# Designing a nanobody against a bacterial XRE-family regulator

A tryptophan in a loop near the N-terminus stands out on this target, a bacterial transcriptional regulator of the XRE family. The binder is a 122-residue nanobody. Every structure and binding effect described here is computed, not measured.

Target sequence: MKKTIPGWDDTRITSSSGNIFVDLGFDEAEAQIMAMRVELMVSIEKHIAAQGWTQAEAAKRLGITQPRVSKLKKGAWDEFSVDMLLTLAARAGLHPELRLAA

Starting nanobody: EVQLLESGGGEVQPGGSLRLSCAASGFTLSDYWMSWYRQAPGKQREWVSTIFHGGRTRYAESVKGRFTISRDNAKNTLYLQMSSLRAEDTAVYYCAKLVFDRDDGEFILDSWGQGTLVTVKP

Computed backbone of the complex, before any changes:
């Protein structure tokens, strides 16, 4: 249950850039990579949910342990590299593509 | 029920030190991003520091080198060691649990304590 504190009406952590990691003091280049990790994690978790997989089924399909699936669902971005997340996305049946915007 | 209880605030002289504690119950502290925020009267909430799942830490520039966030998983307690305190550090300090909103792809402030007052004398 959330406690009421004056001035704490807005509980979302956003910035004008739309990148939470900039708000947490990461430089822009590092923040871009961190945002990509979060985006990949969101996509994988949404796919797991859409498939109706249990945590055990997801672990088997992704080739990782159930505790690792739990960390993925909790947004533990600092425990997953971009390379690992791309691998997990591919194993889940997603078709990851890398693009660079100018 | 999730509860966060801050303690350790008080009155100190400039250059002094304090250690804040935040006892967590109803959840495992190391499963979430845990943060300290502060709010001075009439000012907006200010982010101070975060400790992530894996133990990495980040600090607001205004406190970097002076404050240290840490946790004791056995006691399910978050800490903020403050040193070289200045008048501008005067505020109510809150610990907060951040959660990942999978539907929106954002982190939100899920829970926070009642706060502990730190006063640094001018």
């Amino acid at each position: 249950m959330k406690k009421t504190i004056p001035g704490w009406d807005d509980t979302r952590i956003t910035s004008s850039s739309g990148n939470i990691f900039v708000d947490l003091g990461f430089d822009e280049a590092e923040a871009q990579i961190m945002a990509m990790r979060v985006e990949l994690m969101v996509s994988i978790e949404k796919h797991i949910a859409a498939q109706g997989w249990t945590q055990a089924e997801a672990a088997k399909r992704l080739g990782i342990t159930q505790p690792r699936v739990s960390k993925l669902k909790k947004g533990a971005w600092d425990e997953f590299s971009v390379d690992m997340l791309l691998t997990l996305a591919a194993r889940a049946g997603l078709h990851p593509e890398l693009r660079l915007a100018a | 029920e999730v509860q966060l209880l801050e303690s350790g605030g008080g009155e100190v002289q400039p250059g002094g030190s304090l250690r804040l504690s935040c006892a967590a119950s109803g959840f495992t502290l190391s499963d979430y991003w845990m943060s300290w925020y502060r709010q001075a009267p009439g000012k907006q909430r200010e982010w101070v520091s975060t400790i992530f799942h894996g133990g990495r830490t980040r600090y607001a520039e205004s406190v970097k080198g002076r404050f240290t966030i840490s946790r004791d998983n056995a006691k399910n307690t978050l800490y903020l060691q403050m040193s070289s305190l200045r008048a501008e550090d005067t505020a109510v300090y809150y610990c907060a649990k951040l959660v990942f909103d999978r539907d929106d792809g954002e982190f939100i402030l899920d829970s926070w304590g009642q706060g502990t007052l730190v006063t640094v004398k001018p």

Numbering runs sequentially along each chain, not by an antibody scheme, and all substitutions are in the binder. The target's tryptophan, W8, starts out surrounded by binder residues Y37, R45, Y94, L109 and W112. Of the nanobody's three binding loops, CDR1 and CDR2 cover a hydrophobic patch formed by target F21, L24, F26 and W77. CDR3 runs along target T11, R12 and I13 and reaches the helix bearing V42 and E45.

1. Does I108→E in CDR3 help or hurt? Neither, by prediction. The isoleucine rests against target T11 and R12, while the glutamate keeps only the R12 contact. An acid beside an arginine looks attractive, but no salt bridge appears. The starting design stays in place.

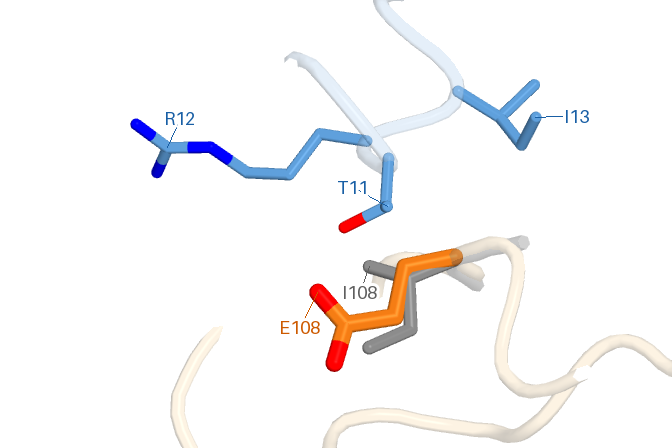
I108→E beside target T11, R12 and I13, with the old side chain gray, the new one orange and the target's residues blue. Throughout, dashed lines are the polar contacts of just the one model drawn; only those that persist from model to model count as bonds in the text.

2. Would R58→Y in CDR2 be a step backward for this binder? Yes, predicted binding worsens. The arginine lies against target F26, which might seem a good partner for another ring, yet the tyrosine variant cannot be placed reliably. A rigid ring may fit poorly here, and the substitution is dropped.

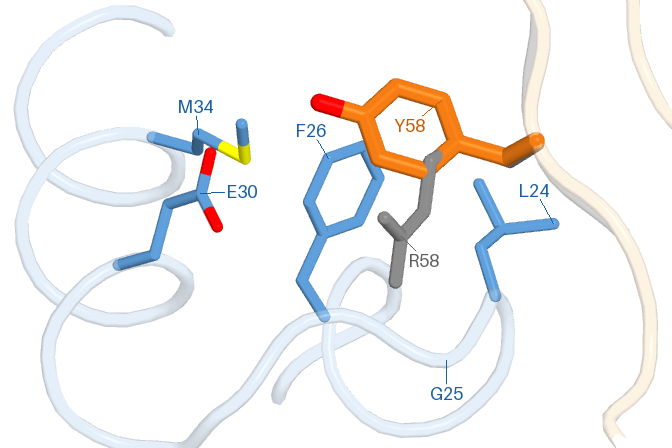
R58→Y near target L24, G25 and F26, with the variant laid onto the earlier design's pose.

3. Does pairing R58→F in CDR2 with R102→D in CDR3 favour binding or disfavour it? Disfavours it, in the model. Binder R58 touches target F26, while binder R102 forms a salt bridge with target E45. The variant has no dependable pose, so its contacts are unknown. Another ring at 58 or an acid facing E45 could be responsible, and neither is kept.

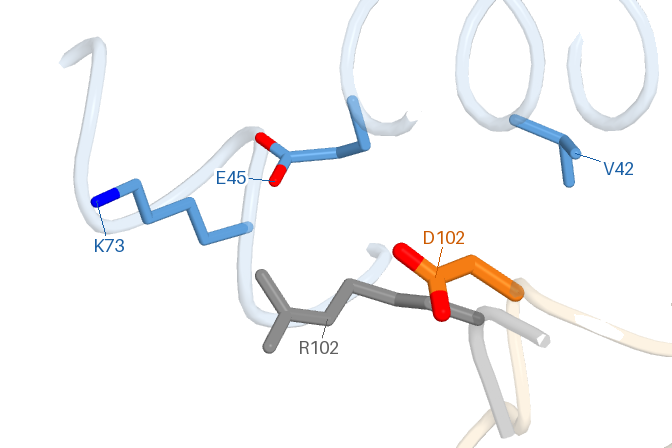
R102→D with target V42, E45 and K73.

4. Does R102→V undermine what the best design so far already does well? No, it is predicted to build on it. The arginine pairs with target E45 but also sits near the positive charge of target K73. Valine still packs against E45, and binder Y32 gains a contact with target K74. Removing the repulsion may be worth more than the lost salt bridge. V102 is carried forward.

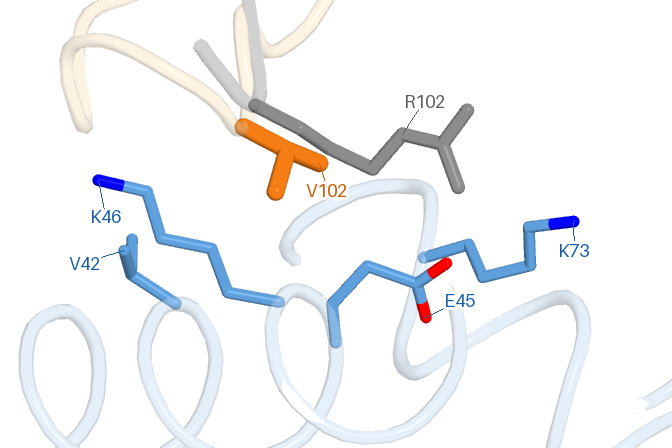
R102→V among target V42, E45, K46 and K73.

5. Does L109→I in CDR3 help or hurt? It hurts predicted binding. Leucine touches target W8, T11 and I13, and its backbone hydrogen-bonds to that of T11. Isoleucine retains only the I13 contact, and CDR1 loses contacts with target I20, K71 and K74. The two side chains are similarly hydrophobic, so shape seems to matter. Leucine stays.

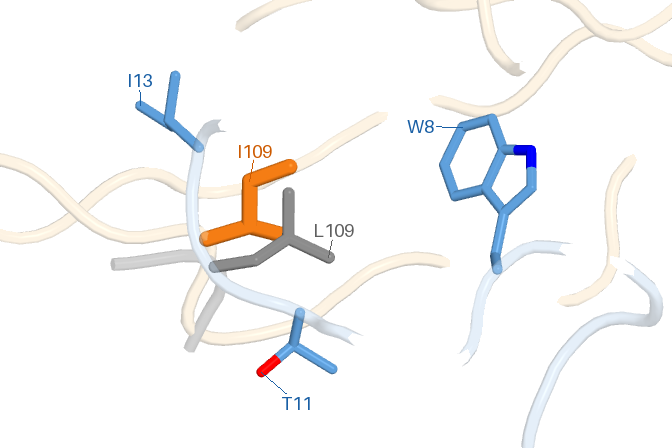
L109→I beside target W8, T11 and I13.

6. Would R58→G be a step backward? No, a predicted step forward. The arginine leans on target L24 and F26, which glycine hardly reaches. Nearby, however, binder F52 gains target F21, binder R56 trades target F26 for W77, and the backbone of binder G55 bonds to target D78. Removing the side chain may let CDR2 settle more closely, which would also fit the poor showing of rings here. G58 joins the design.

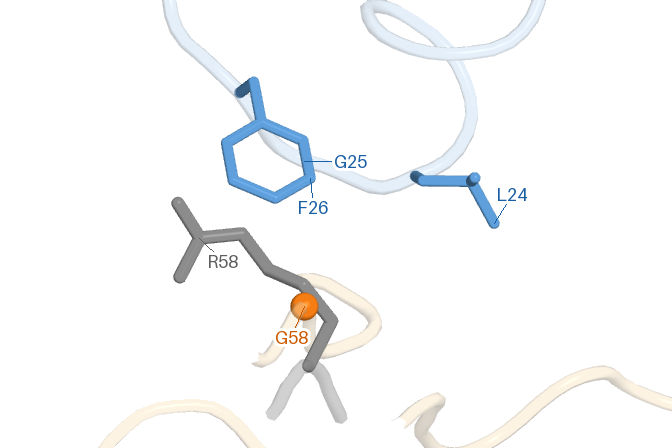
R58→G next to target L24, G25 and F26.

7. Does G54→D in CDR2 favour binding or disfavour it? The prediction strongly disfavours it. The glycine's backbone hydrogen-bonds to target D78, whereas the aspartate variant yields no trustworthy pose. Adding a side chain may strain the loop, and this one would also bring negative charge toward target D78 and E79. Glycine is retained.

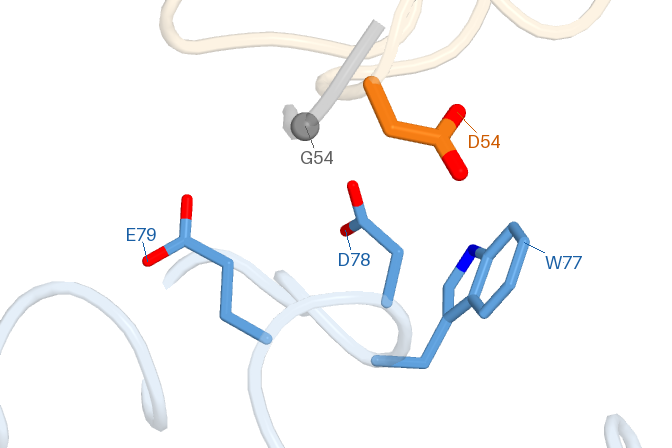
G54→D with target W77, D78 and E79.

8. Do D31→Y in CDR1 and I108→S in CDR3 undermine the best design so far? Yes, they weaken its computed binding. The aspartate forms salt bridges with target K71 and K74, while tyrosine merely rests on K71. Serine gives up the isoleucine's packing against target T11 and only grazes that stretch. Either loss could explain the result, and both substitutions are discarded.

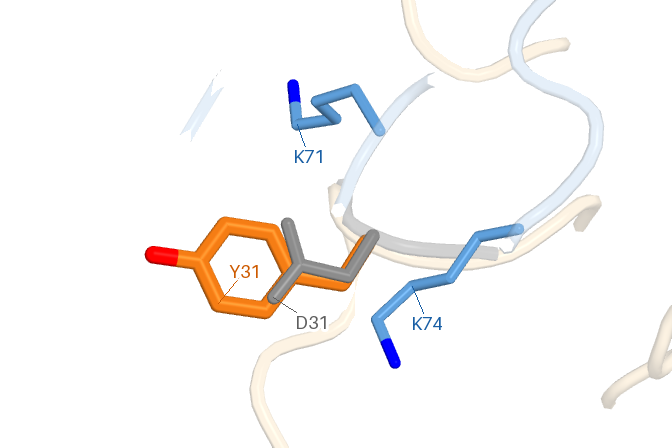
D31→Y beside target K71 and K74.

9. Do H53→E in CDR2 and F100→D in CDR3 help or hurt? They hurt badly, by prediction. The histidine bonds to the backbone of target K74 and touches A76 and E79, whereas glutamate engages only A76. The phenylalanine covers target V38, V42, K74 and G75, and aspartate loses all of this while sitting near the like charge of target E45. That looks the costlier change, though the pair does not isolate it. Neither is kept.

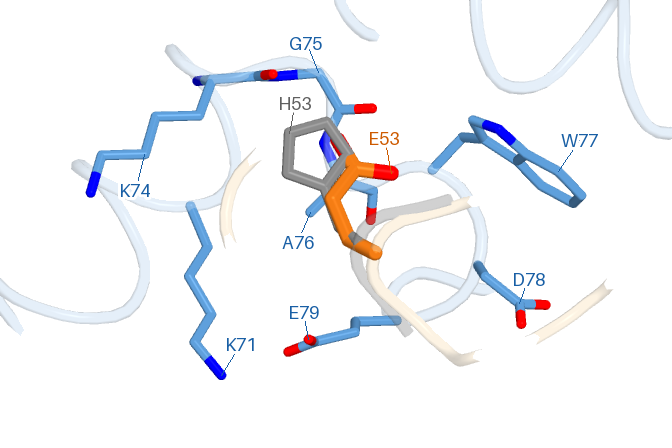
H53→E among target K74, A76, D78 and E79.

10. Would G54→R be a step backward? Yes, modelled binding worsens. Arginine keeps the backbone bond to target D78 and adds packing against D78 and E79, without forming a salt bridge. Its neighbours fare less well: binder H53 and G55 lose hydrogen bonds, and binder R56 leaves target W77. With both charges faring poorly at 54, the loop probably depends on glycine's small size or flexibility, and G54 remains.

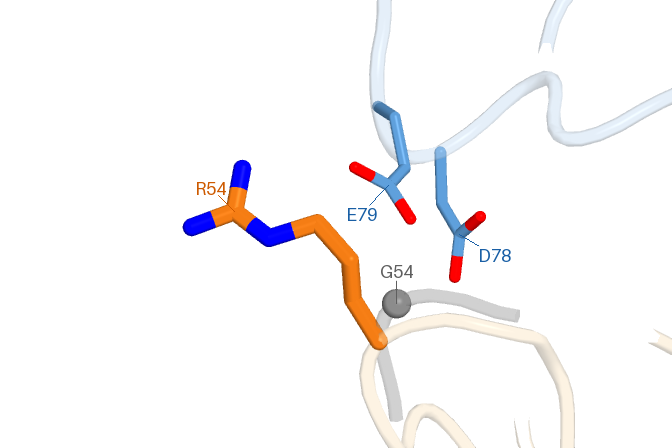
G54→R against target D78 and E79.

11. Does combining W33→F in CDR1 with L109→E favour binding or disfavour it? Disfavours it heavily, in the prediction. Binder W33 spans target F21, L24 and W77, and binder L109 sits against target W8, T11 and I13. No reliable arrangement emerges for the variant. Shrinking one hydrophobic side chain and charging another may weaken both patches at once, so the blame cannot be divided. The pair is dropped.

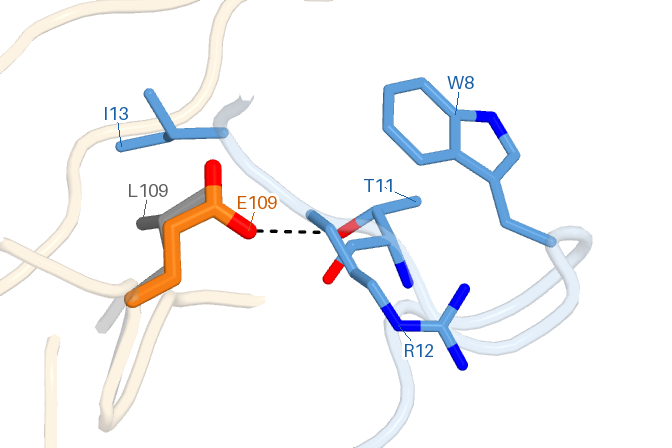
L109→E with target W8, T11, R12 and I13.

12. Does L109→I, now with G58 in place, undermine the best design so far? Yes, it is again predicted to do so. Isoleucine abandons the leucine's partners, target W8, T11 and I13, for target K3, T4 and P6, and its backbone bond moves from T11 to K3. Binder Y37 and Q39 also lose target W8. The target's N-terminal segment seems to lie differently, and the substitution is set aside.

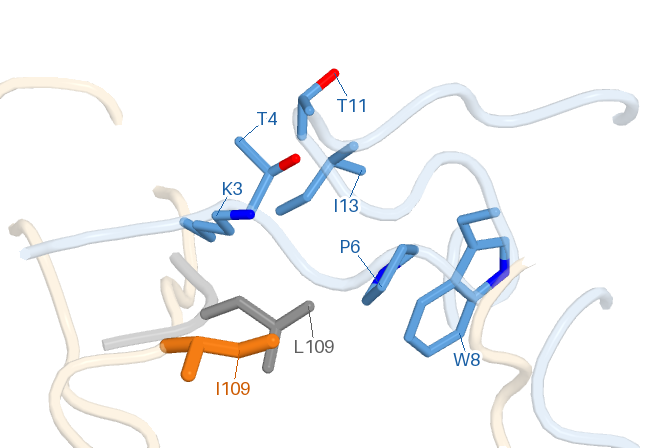
L109→I with target K3, T4, P6, W8, T11 and I13.

13. Does L109→Q help or hurt? It hurts, according to the model. Glutamine is close to leucine in size but polar. It keeps target W8 while losing T11, I13 and the backbone bond, and binder framework residues Q39 and R45 lose hydrogen bonds to the same target loop. Similar size alone appears insufficient, so L109 is retained.

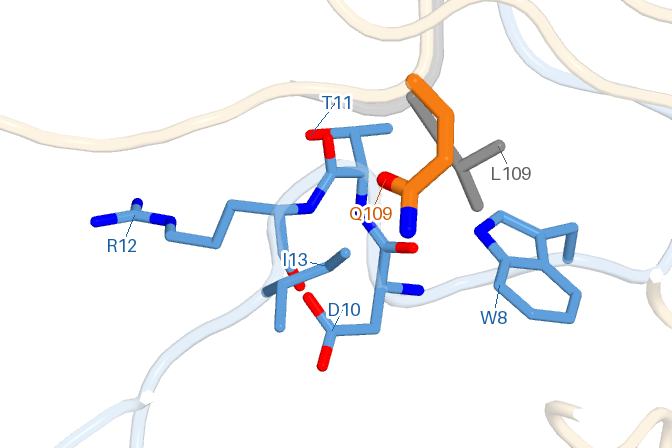
L109→Q near target W8, D10, T11 and I13.

14. Would R56→T in CDR2 together with I108→Y in CDR3 be a step backward? No, the prediction is a step forward. Threonine gives up a salt bridge with target E30 but keeps the contacts with target W77 and D78, adding packing on F26 and another hydrogen bond to D78. Its short hydroxyl-bearing side chain seems suited to that nearby acid. Tyrosine touches target T11 and R12, where isoleucine in the preceding design reaches only T11. Either could supply the gain, and both are carried forward.

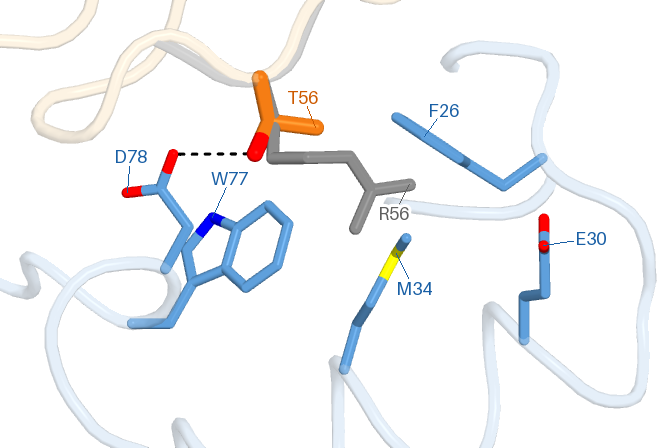
R56→T among target F26, E30, W77 and D78.

15. Do F100→M and E106→K, both in CDR3, favour binding or disfavour it? They favour it, as computed. The flexible methionine keeps target V42, K74 and G75 and exchanges V38 for K73, which binder V102 now touches too. At 106, a glutamate resting on target R12 becomes a like charge beside it, which would ordinarily be unwelcome. Binder D31 also loses its salt bridge with target K71. The contacts do not fully explain the gain, but both substitutions are kept.

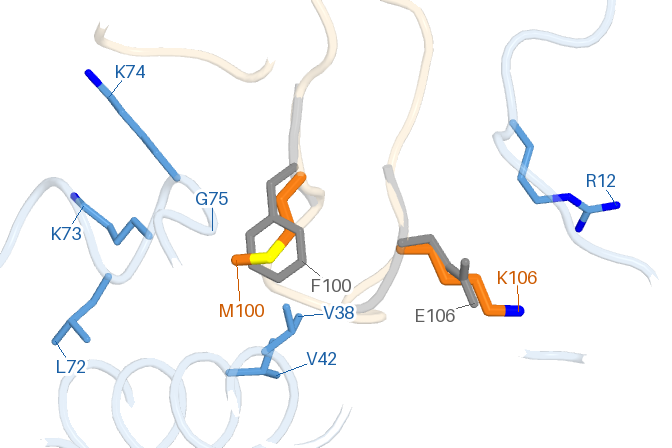
F100→M and E106→K with target R12, V38, V42, K73, K74 and G75.

16. Do T56→F and Y108→E undermine what the best design so far does well? Yes, severely, by prediction. Phenylalanine adds target M34 but cannot make the threonine's side-chain bond to target D78. Glutamate keeps the tyrosine's partners, target T11 and R12, and hydrogen-bonds to T11. Despite new salt bridges elsewhere to target R12, binder F52 loses target L24 and binder L98 loses target I13. Glutamate at 108 makes little difference in the starting design, so bulk at 56 is the likelier cause, though unproven. Neither is adopted.

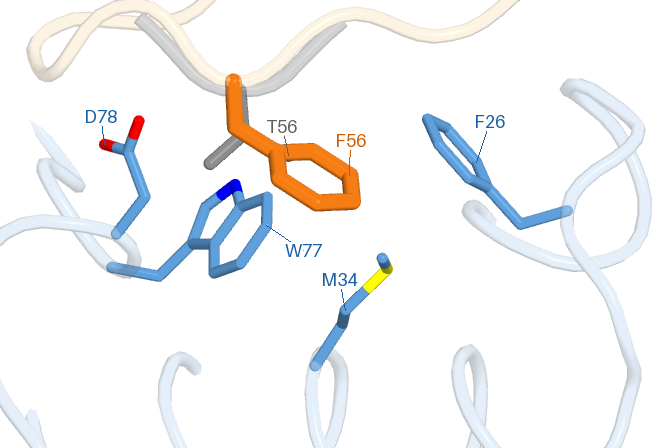
T56→F beside target F26, M34, W77 and D78.

17. Does L109→V help or hurt? It hurts predicted binding greatly. Valine touches target I5 in place of W8, T11 and I13, and the backbone bond to T11 disappears. Binder Q39 and R45 lose hydrogen bonds as well. Like isoleucine, valine branches close to the backbone, and it is shorter too, so it may be unable to hold the target loop in position. The design keeps leucine.

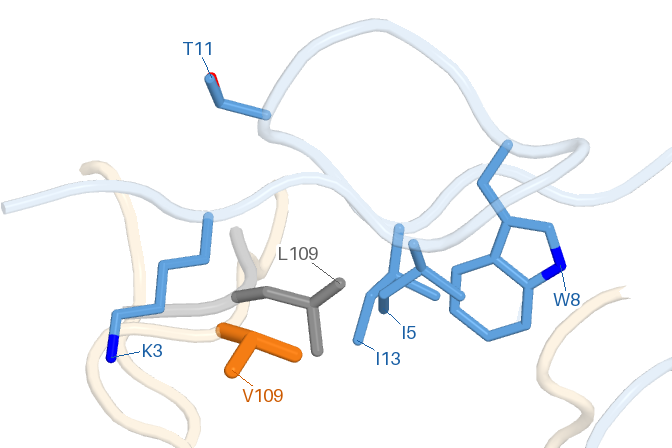
L109→V with target I5, W8, T11 and I13.

18. Would F52→L in CDR2 be a step backward? Yes, a large one in the model. The phenylalanine ring reaches target F21, L24, F26 and W77, while leucine reaches only F26 and W77. Binder W33 and G55 lose hydrogen bonds, and binder T56 loses target W77. A broad aromatic face seems necessary to span this patch, and F52 stays.

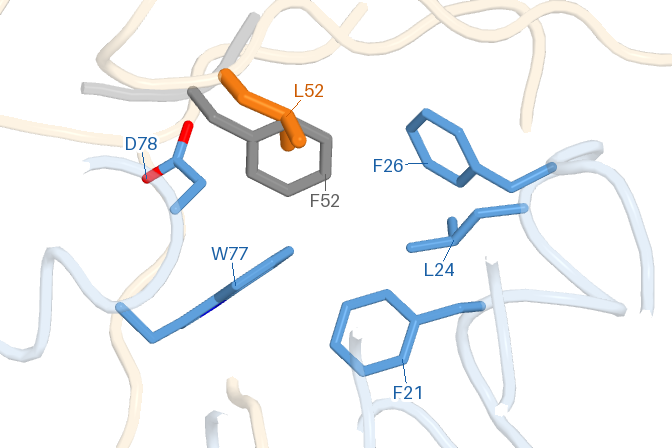
F52→L among target F21, L24, F26 and W77.

19. Does F107→Y in CDR3 favour binding or disfavour it? It is predicted to disfavour it sharply. Both rings lie against target I13, and both residues pair with its backbone, so the local contacts do not explain the drop. Elsewhere, binder M100 loses target K73 and K74, and binder D110 loses its bond to target K2, suggesting that the added hydroxyl shifts CDR3. The substitution is not kept.

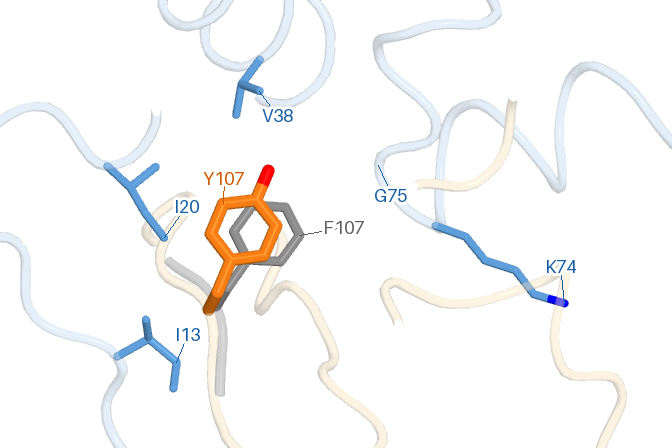
F107→Y with target I13, I20, V38, K74 and G75.

The best design overall is variant 15, which carries R56→T, R58→G, F100→M, R102→V, E106→K and I108→Y. Its predicted binding is far better than that of the starting nanobody, and its interface is modelled with confidence.

Final nanobody: EVQLLESGGGEVQPGGSLRLSCAASGFTLSDYWMSWYRQAPGKQREWVSTIFHGGTTGYAESVKGRFTISRDNAKNTLYLQMSSLRAEDTAVYYCAKLVMDVDDGKFYLDSWGQGTLVTVKP

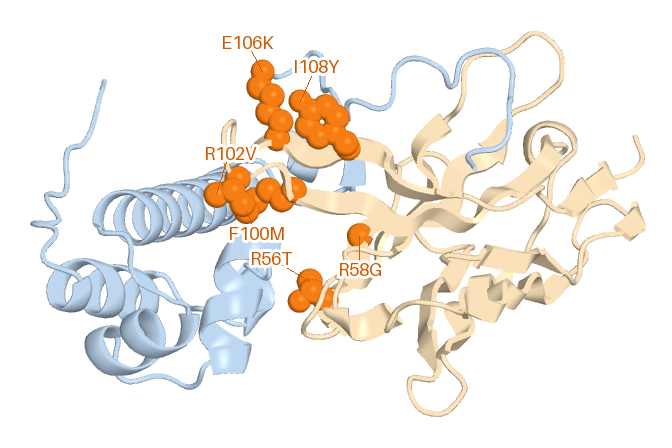
The whole final complex, with the target pale blue, the binder pale orange and the side chains that differ from the start as orange spheres.

What does this target want from a binder? Around target W8, the predictions favour a cradle of binder framework residues Y37, Q39, R45, Y94 and W112, completed by leucine at 109. Isoleucine, valine and glutamine are all poor replacements for that leucine. Binder L109 and F107 pair their backbones with target T11 and I13, and position 107 does much better without a hydroxyl on its ring.

Over target F21, L24, F26 and W77, the predictions favour broad aromatic side chains at binder 52 and probably 33. Small residues suit the nearby CDR2 positions: glycine at 54 and 58, and a threonine at 56 that can bond to target D78. Near target V42, E45 and K73, the favoured design has uncharged, hydrophobic residues at binder 100 and 102. The support for binder T56, M100, K106 and Y108 comes only from paired substitutions, so their individual value is less certain.

The predictions argue against charged side chains at binder 54 and tyrosine at 58, and more tentatively against phenylalanine at 56 or 58 and acids at 100 or 102. On the whole, they favour close hydrophobic fit and intact backbone hydrogen bonds over additional salt bridges.